Student: The target is a DUF45 domain-containing protein from a Trueperaceae bacterium.

Target sequence: MKLEQAKELAIKLMQEHGLNDWSFKFDHAKRRFGACNYTKKTISLSKHLSLLNSCDEVQDTILHEIAHALCPRDGHGKLWQAKCREIGAKPERLYTAEQVKGLEANYILYCPNCNFEHERFRRSRKKYYCASCCKKYNNNRVDQRFLLQWRPNKPKAN

Starting binder: MYRVYDKNGKEVDIFILFDEEDDEMIIFDAETKTPLFQLDKDGDKLSTDYRLSPPDYTLERIK

Here is the predicted structure of the unmutated complex.
């Protein structure tokens, strides 16, 4: 969906649902499609994922975040689910790969000592340490045994 | 500073990762390595669809 159209749609839907004092913005998230920040009264969409996905998926994401703004303490609970049905959003907590076209991460940042893994799109020269292992084995102090490692993320066959 | 509680009110051991690629902080369960909450870089809670599954955790910000 074109970003200009996505912005117009977001502002329209926010106005229709009583969020006239809220702000809209795009962000650079590659995995998070939308977000609602109730403290800052801001709804945001991923620029990357908005460009990759249809108007229907962008609209559903906008309505999902509007439902969070209207139910600020319910998370994905019963009140949020009911609000989603009322305004026409899917009452689902998570989008699946069948529903939303996403970006594929190129790398895995992982702990060599435990099962911690985190997907990353780019390698970094920063040194990262496994917080859990440093806590468990070194009194929360940095420990070179728990320096996180990088491996390629293998493309899914199919 | 943050504290996290499960559905029974028991405090959960956590760690925080700054993910500059998504411009957010992620709070993980330290035992299961499961992401629990997402925060913006100012520490404000984000309500979002990304990989957060458990609805029964409670986040407390301590000042």
């Amino acid at each position: 969906m074109k970003l200009e159209q996505a912005k117009e749609l977001a502002i329209k839907l926010m106005q229709e649902h009583g969020l006239n004092d809220w702000s809209f913005k795009f962000d650079h998230a590659k995995r998070r499609f939308g977000a609602c920040n109730y403290t800052k009264k801001t709804i945001s969409l991923s620029k990357h994922l908005s460009l990759l996905n249809s108007c229907d998926e962008v609209q559903d994401t906008i309505l999902h975040e509007i439902a969070h703004a209207l139910c600020p303490r319910d998370g994905h609970g019963k009140l949020w689910q009911a609000k989603c049905r009322e305004i026409g959003a899917k009452p689902e907590r998570l989008y699946t790969a069948e529903q939303v076209k996403g970006l594929e991460a190129n790398y895995i940042l992982y702990c060599p000592n435990c099962n911690f893994e985190h997907e990353r799109f780019r390698r970094s020269r920063k040194k990262y340490y496994c917080a859990s292992c440093c806590k468990k084995y070194n009194n929360n102090r940095v420990d070179q045994r728990f320096l996180l490692q990088w491996r390629p993320n293998k493309p899914k066959a199919n | 500073m943050y504290r996290v509680y499960d559905k029974n009110g028991k405090e959960v051991d956590i760690f925080i990762l700054f993910d500059e690629e998504d411009d957010e902080m992620i709070i993980f369960d330290a035992e299961t390595k499961t992401p629990l909450f997402q925060l913006d870089k100012d520490g404000d809670k984000l309500s979002t669809d990304y990989r957060l599954s458990p609805p029964d955790y409670t986040l407390e910000r301590i000042k």

Every structure and binding effect here is a computed prediction, not a measurement.

The first trial is F15L. Binder Phe15 rests against the target's Phe116, Ala131 and Ser132. Does the substitution improve complementarity at the interface?

Tutor: No, predicted binding worsens, and the complex can't be modelled confidently. Leucine is hydrophobic too, but may cover this patch less well than a flat ring.

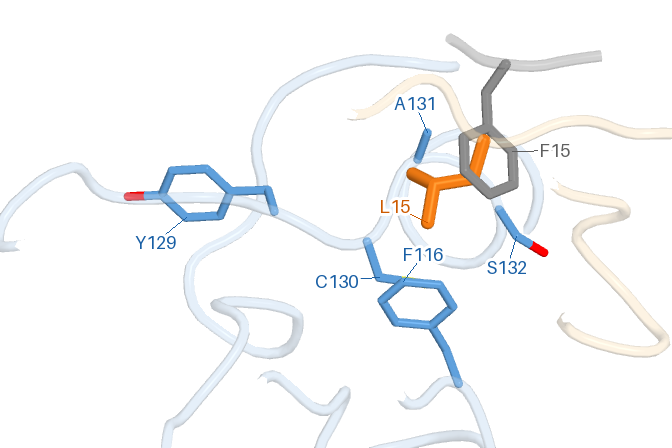
F15L near target Phe116, Ala131 and Ser132, with the old side chain gray, the new one orange and target residues blue. Throughout, dashed lines are the polar contacts of just the one model drawn; some don't hold up in repeat predictions, and the text doesn't count them.

Student: Binder Glu21 forms a salt bridge with target Arg120 and hydrogen-bonds to the backbone of Phe121 and Arg122. Should I expect E21L to leave binding intact, or change it?

Tutor: Expect a change for the worse, with no reliable placement of the binder. Leucine can neither pair with a charge nor accept hydrogen bonds, which probably explains it.

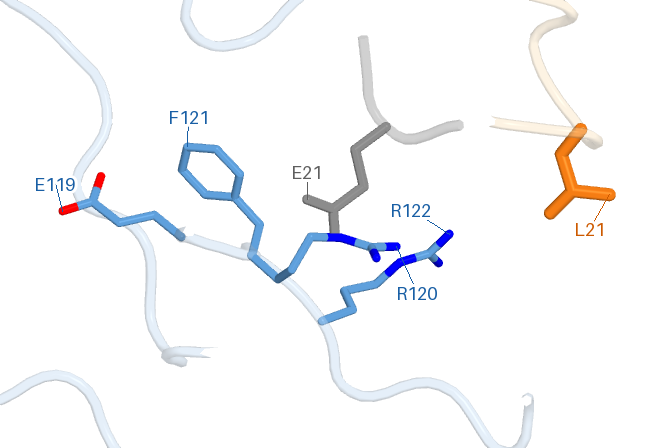
E21L, laid onto the earlier pose, beside target Arg120, Phe121 and Arg122.

Student: Binder Glu20 pairs with target Arg120 and hydrogen-bonds to Tyr128, while binder Tyr50 leans on target Arg32. Does the E20W/Y50E variant hold on more tightly?

Tutor: Seemingly not; its predicted grip loosens and its position becomes uncertain. Losing the acid beside Arg120 could matter, but either substitution may be responsible.

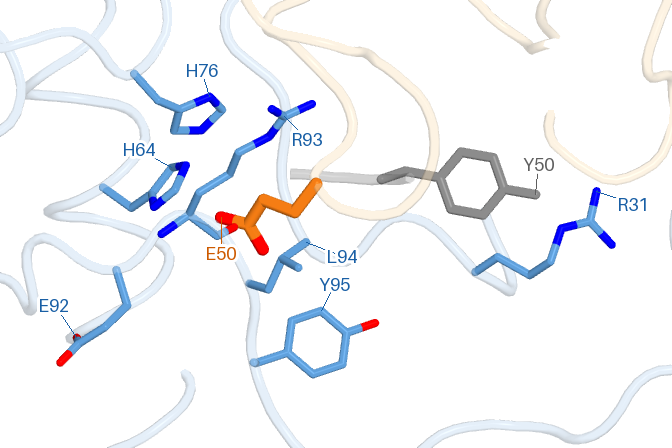
Y50E among target Arg31, Arg93, Leu94 and Tyr95.

Student: Binder Asp40, in a loop, hydrogen-bonds to target Asn37 and forms a salt bridge with Lys40. Does D40T improve the fit?

Tutor: No, computed binding worsens, and no dependable pose emerges. Threonine can hydrogen-bond, but presumably can't replace the charge pairing.

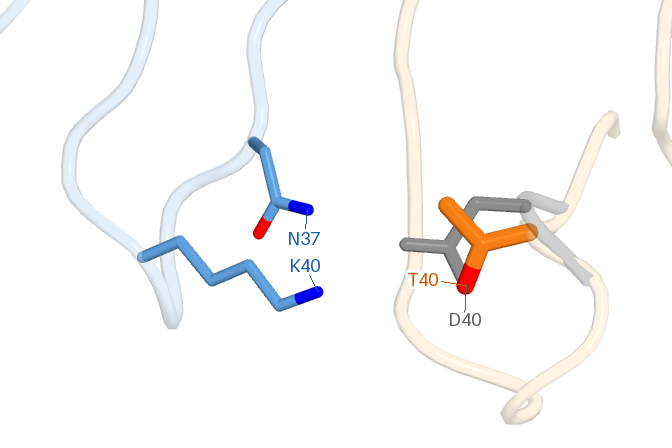
D40T beside target Asn37 and Lys40.

Student: Binder Lys45 grazes target Cys36 and Asn37. Binder Asp49 touches target Tyr95 and lies near Glu65, a like charge. Should I expect K45R/D49E to change binding?

Tutor: Yes, for the worse, and the modelled arrangement is unreliable. Glutamate keeps a negative charge near Glu65, which may be unfavorable, though its effect can't be separated from K45R.

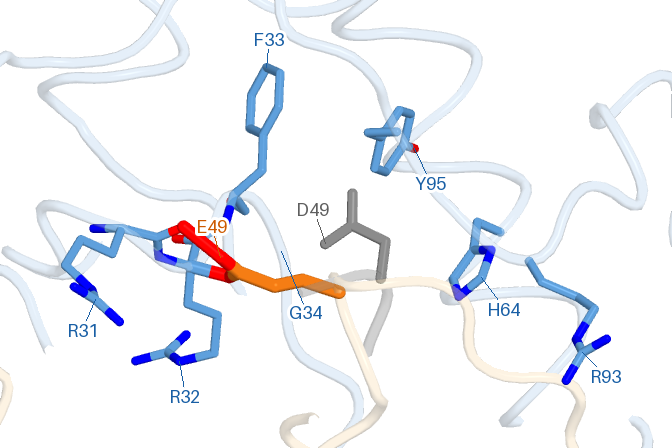
D49E near target Phe33, Gly34, His64 and Tyr95.

Student: Binder Asp22 touches target Ala29, hydrogen-bonds to the Lys30 backbone, and uses its own backbone to bond with Arg32. Does D22E hold on more tightly?

Tutor: Seemingly yes, by prediction, so it becomes the working design. Glu22 keeps those contacts, lies along Lys30 and Arg31, and adds a hydrogen bond to the Arg31 backbone. The extra methylene probably helps it follow this target loop.

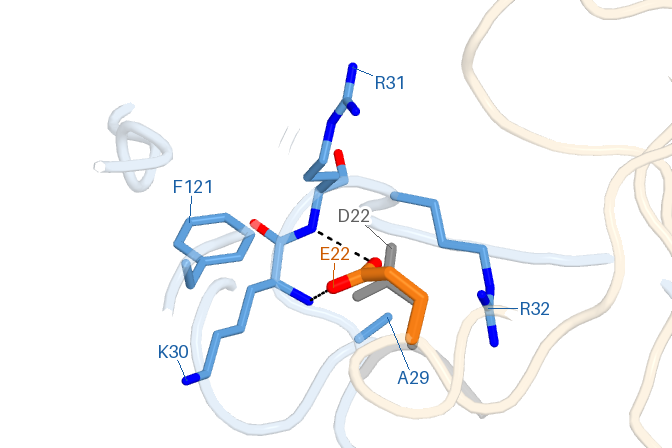
D22E against target Ala29, Lys30, Arg31 and Arg32.

Student: E22D/R51S shortens that glutamate on the target's Ala29 to Arg32 loop and replaces binder Arg51, which has no consistent partner. Does complementarity improve?

Tutor: No, predicted binding worsens greatly, leaving no trustworthy pose. Undoing the last gain probably contributes, but Arg51 may matter too.

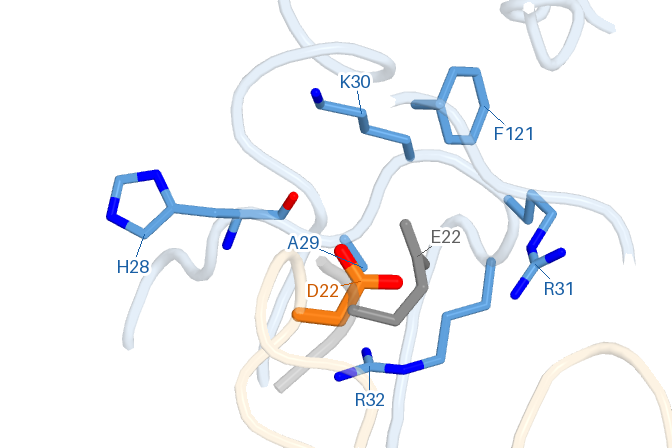
E22D beside target Ala29, Lys30, Arg31 and Arg32.

Student: What about R51A alone? With no lasting target contact at binder Arg51, should I expect binding to stay intact?

Tutor: Expect a large change for the worse, with the binder's placement in doubt. The contacts don't explain this, so a residue without a steady partner isn't necessarily dispensable.

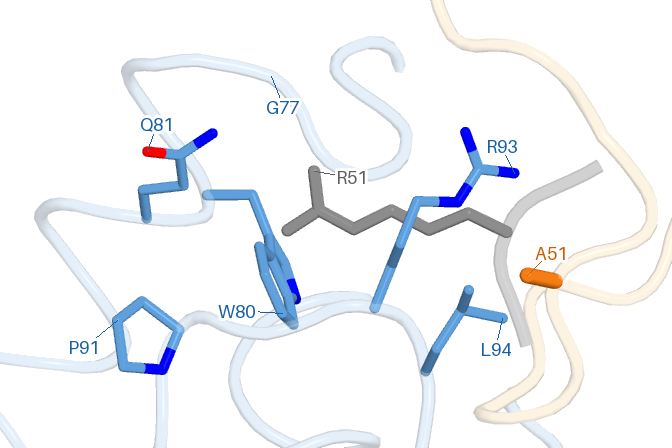
R51A with target Trp80, Arg93 and Leu94.

Student: Binder Asp49 still sits near target Glu65, and binder Tyr50 now only brushes target Arg31. Does D49R/Y50S hold on more tightly?

Tutor: Seemingly yes; predicted binding improves, and both substitutions enter the working design. Arg49 forms salt bridges with target Glu57 and Asp60, hydrogen-bonds to Thr61, and lies against His64 and Tyr95. Its backbone bonds to Glu65 and to the backbone of Phe33 and Gly34. Ser50 makes a backbone pairing with target Tyr95, which binder Arg51 now touches, and binder Thr48's backbone bonds to target His64. Placing a positive charge among acids is a plausible reason, though neither substitution is tested alone.

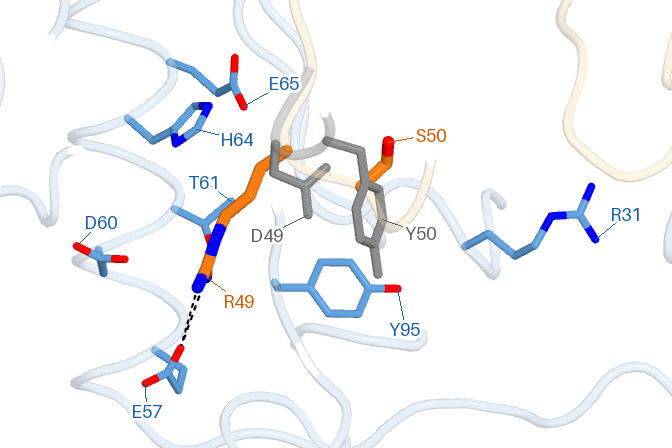
D49R/Y50S with target Glu57, Asp60, Thr61, His64, Glu65 and Tyr95.

Student: Next is D40N/S50L. Binder Asp40 engages target Asn37 and Lys40, and binder Ser50 has that backbone link to Tyr95. Does the fit improve?

Tutor: No, computed binding is far worse, and the complex is unresolved. Asparagine gives up the charge and leucine may crowd the backbone pairing; either could be the cause.

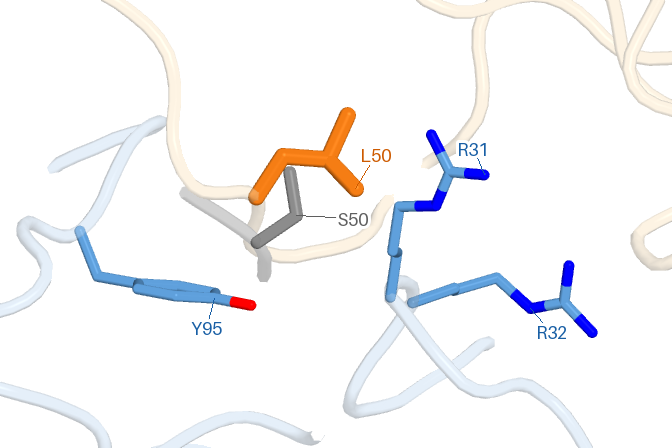
S50L near target Arg31, Arg32 and Tyr95.

Student: D40E keeps the binder's negative charge facing target Asn37 and Lys40. Should I expect binding to stay intact, or change?

Tutor: Expect it to change, much for the worse, without a credible pose. Since threonine also fares badly, the site seems to need aspartate's length as well as its charge.

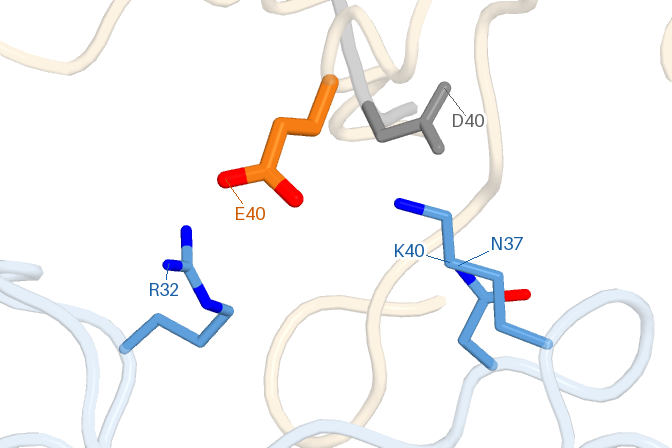
D40E near target Arg32, Asn37 and Lys40.

Student: Binder Phe15 covers target Phe116, Ala131 and Ser132, and binder Arg51 rests on target Tyr95. Does F15W/R51P hold on more tightly?

Tutor: Seemingly not; its modelled grip loosens. Trp15 keeps Phe116 and Ala131 but trades Ser132 for Cys130, while Pro51 touches Arg31 and Tyr95. New contacts appear elsewhere, including binder Leu17 against target Tyr128. The larger ring may sit less comfortably, or proline may constrain its loop.

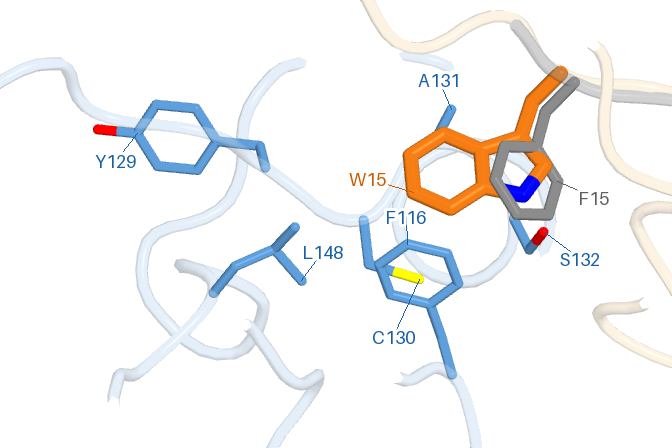
F15W near target Phe116, Cys130, Ala131 and Ser132.

Student: Now E22D comes alone, where binder Glu22 lies along target Ala29, Lys30 and Arg31. Does it improve complementarity?

Tutor: No, predicted binding worsens. Asp22 keeps the hydrogen bonds and, like binder Glu21, gains a salt bridge with target Arg31, but it no longer nestles against Lys30. That suggests glutamate's reach matters more here than added charge pairing.

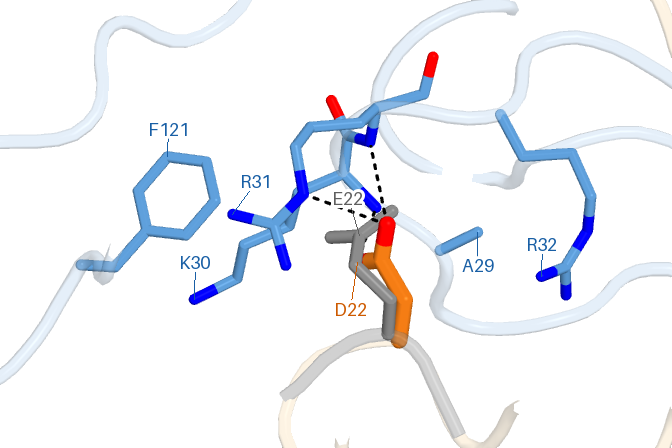
E22D alongside target Ala29, Lys30, Arg31 and Arg32.

Student: Binder Ile26, in a strand, only skims target His118. Should I expect I26A to leave binding intact?

Tutor: Expect a sharp change for the worse, with no convincing bound structure. So light a contact hardly explains it. Isoleucine favors strands and may support the binder's own sheet.

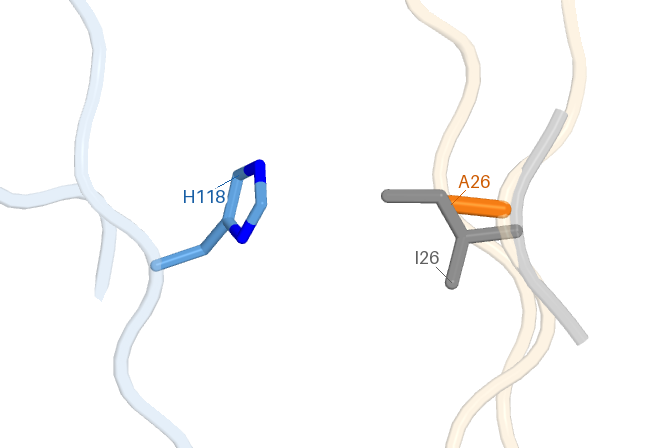
I26A beside target His118.

Student: Binder Ser47, also in a strand, pairs backbones with target Cys36 and touches His68. Does S47D hold on more tightly?

Tutor: Seemingly yes, in the prediction, and it joins the working design. Asp47 keeps the same contacts, while the backbone of binder Thr48 gains a hydrogen bond to target His76. An acid may suit the nearby histidines, but its own contacts don't account for the gain.

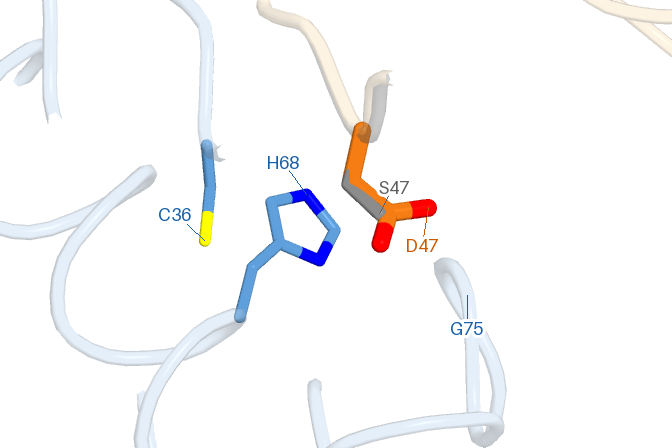
S47D near target Cys36, His68 and Gly75.

Student: I26S/D47Y replaces binder Ile26, at the edge of target His118, and Asp47, against target Cys36 and His68. Does the fit improve?

Tutor: No, computed binding drops steeply and the pose is uncertain. Given I26A, losing isoleucine could be enough, so this says little about tyrosine.

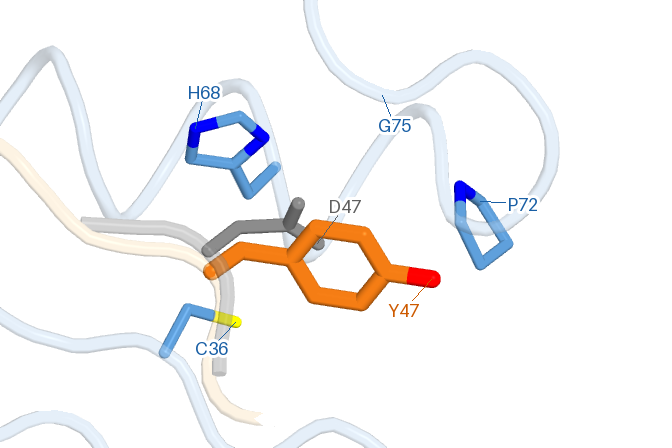
D47Y near target Cys36, His68, Pro72 and Gly75.

Student: Binder Asp19 forms salt bridges with target Arg31 and Arg120 and hydrogen-bonds to His118. Binder Leu52 has only glancing contact with target Leu94. Should I expect D19Q/L52F to change binding?

Tutor: Expect it to stay about intact, so the working design stands. Gln19 loses the salt bridges but touches and hydrogen-bonds to Arg120, and Phe52 remains peripheral. Binder Glu20 gains a salt bridge with target Lys126 and binder Phe28 meets target His118, while Phe15 leaves Ser132. These exchanges may roughly cancel.

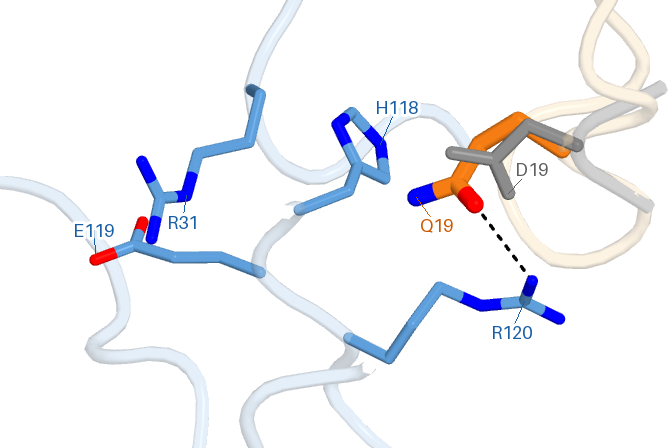
D19Q among target Arg31, His118 and Arg120.

Student: Does L52V, shrinking the binder residue that grazes target Leu94, hold on more tightly?

Tutor: Seemingly not; its predicted grip stays similar, and it isn't kept. Valine hardly reaches Leu94 either, so this position probably contributes little.

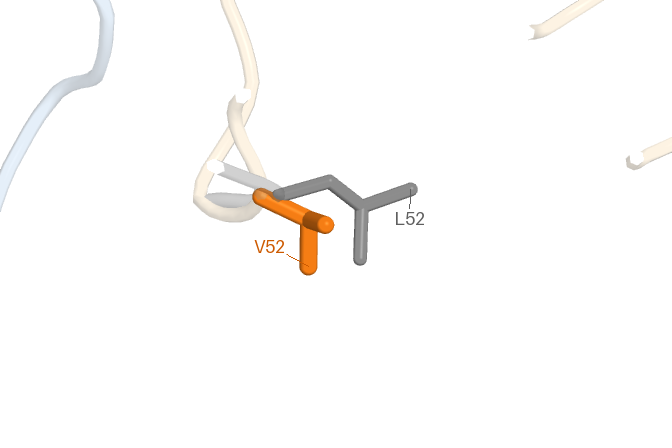
L52V, with no target residue close enough to be drawn.

Student: Binder Asp44 touches target Thr39 and forms a salt bridge with Lys40. Does D44W improve complementarity?

Tutor: No, modelled binding worsens. Trp44 keeps Thr39 but loses the salt bridge, the likely cost. New contacts from binder Ser50 to target Arg32 and binder Pro54 to target Arg93 apparently don't compensate.

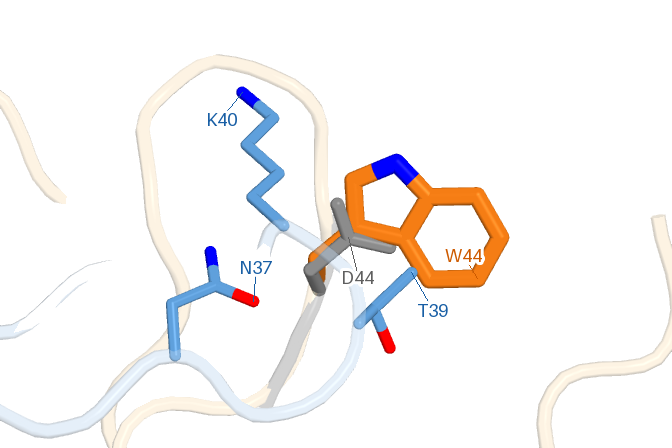
D44W beside target Asn37, Thr39 and Lys40.

Student: Which design comes out best overall?

Tutor: The one carrying D22E/S47D/D49R/Y50S. Its predicted binding is far better than the starting binder's, and its interface is modelled with confidence.

Final binder: MYRVYDKNGKEVDIFILFDEEEDEMIIFDAETKTPLFQLDKDGDKLDTRSRLSPPDYTLERIK

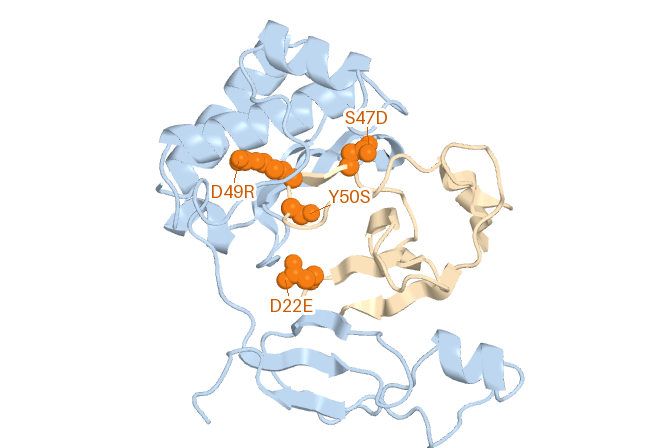
The whole final complex, target pale blue and binder pale orange, with side chains that differ from the start as orange spheres.

Student: So what does this target want from a binder?

Tutor: The predictions favor acids facing its basic patches. Binder Glu21 and Glu22 suit the target's Arg120 region and its Ala29 to Arg32 loop, while Asp40 and Asp44 suit target Lys40. Length matters, with glutamate preferred at 22 and aspartate at 40.

They also favor a binder strand pairing with the target's backbone at Phe33, Gly34 and Cys36. It carries Asp47 near target His68 and Arg49 reaching target Glu57 and Asp60, followed by a small Ser50, although the last two are supported only together. Binder Phe15 suits the patch around target Phe116 and Ala131. Position 52 appears tolerant, and 19 may accept a neutral polar residue.

The predictions argue against hydrophobic replacements at binder positions 21 and 44, shrinking Phe15, and trimming Ile26 or Arg51 just because their target contacts look slight.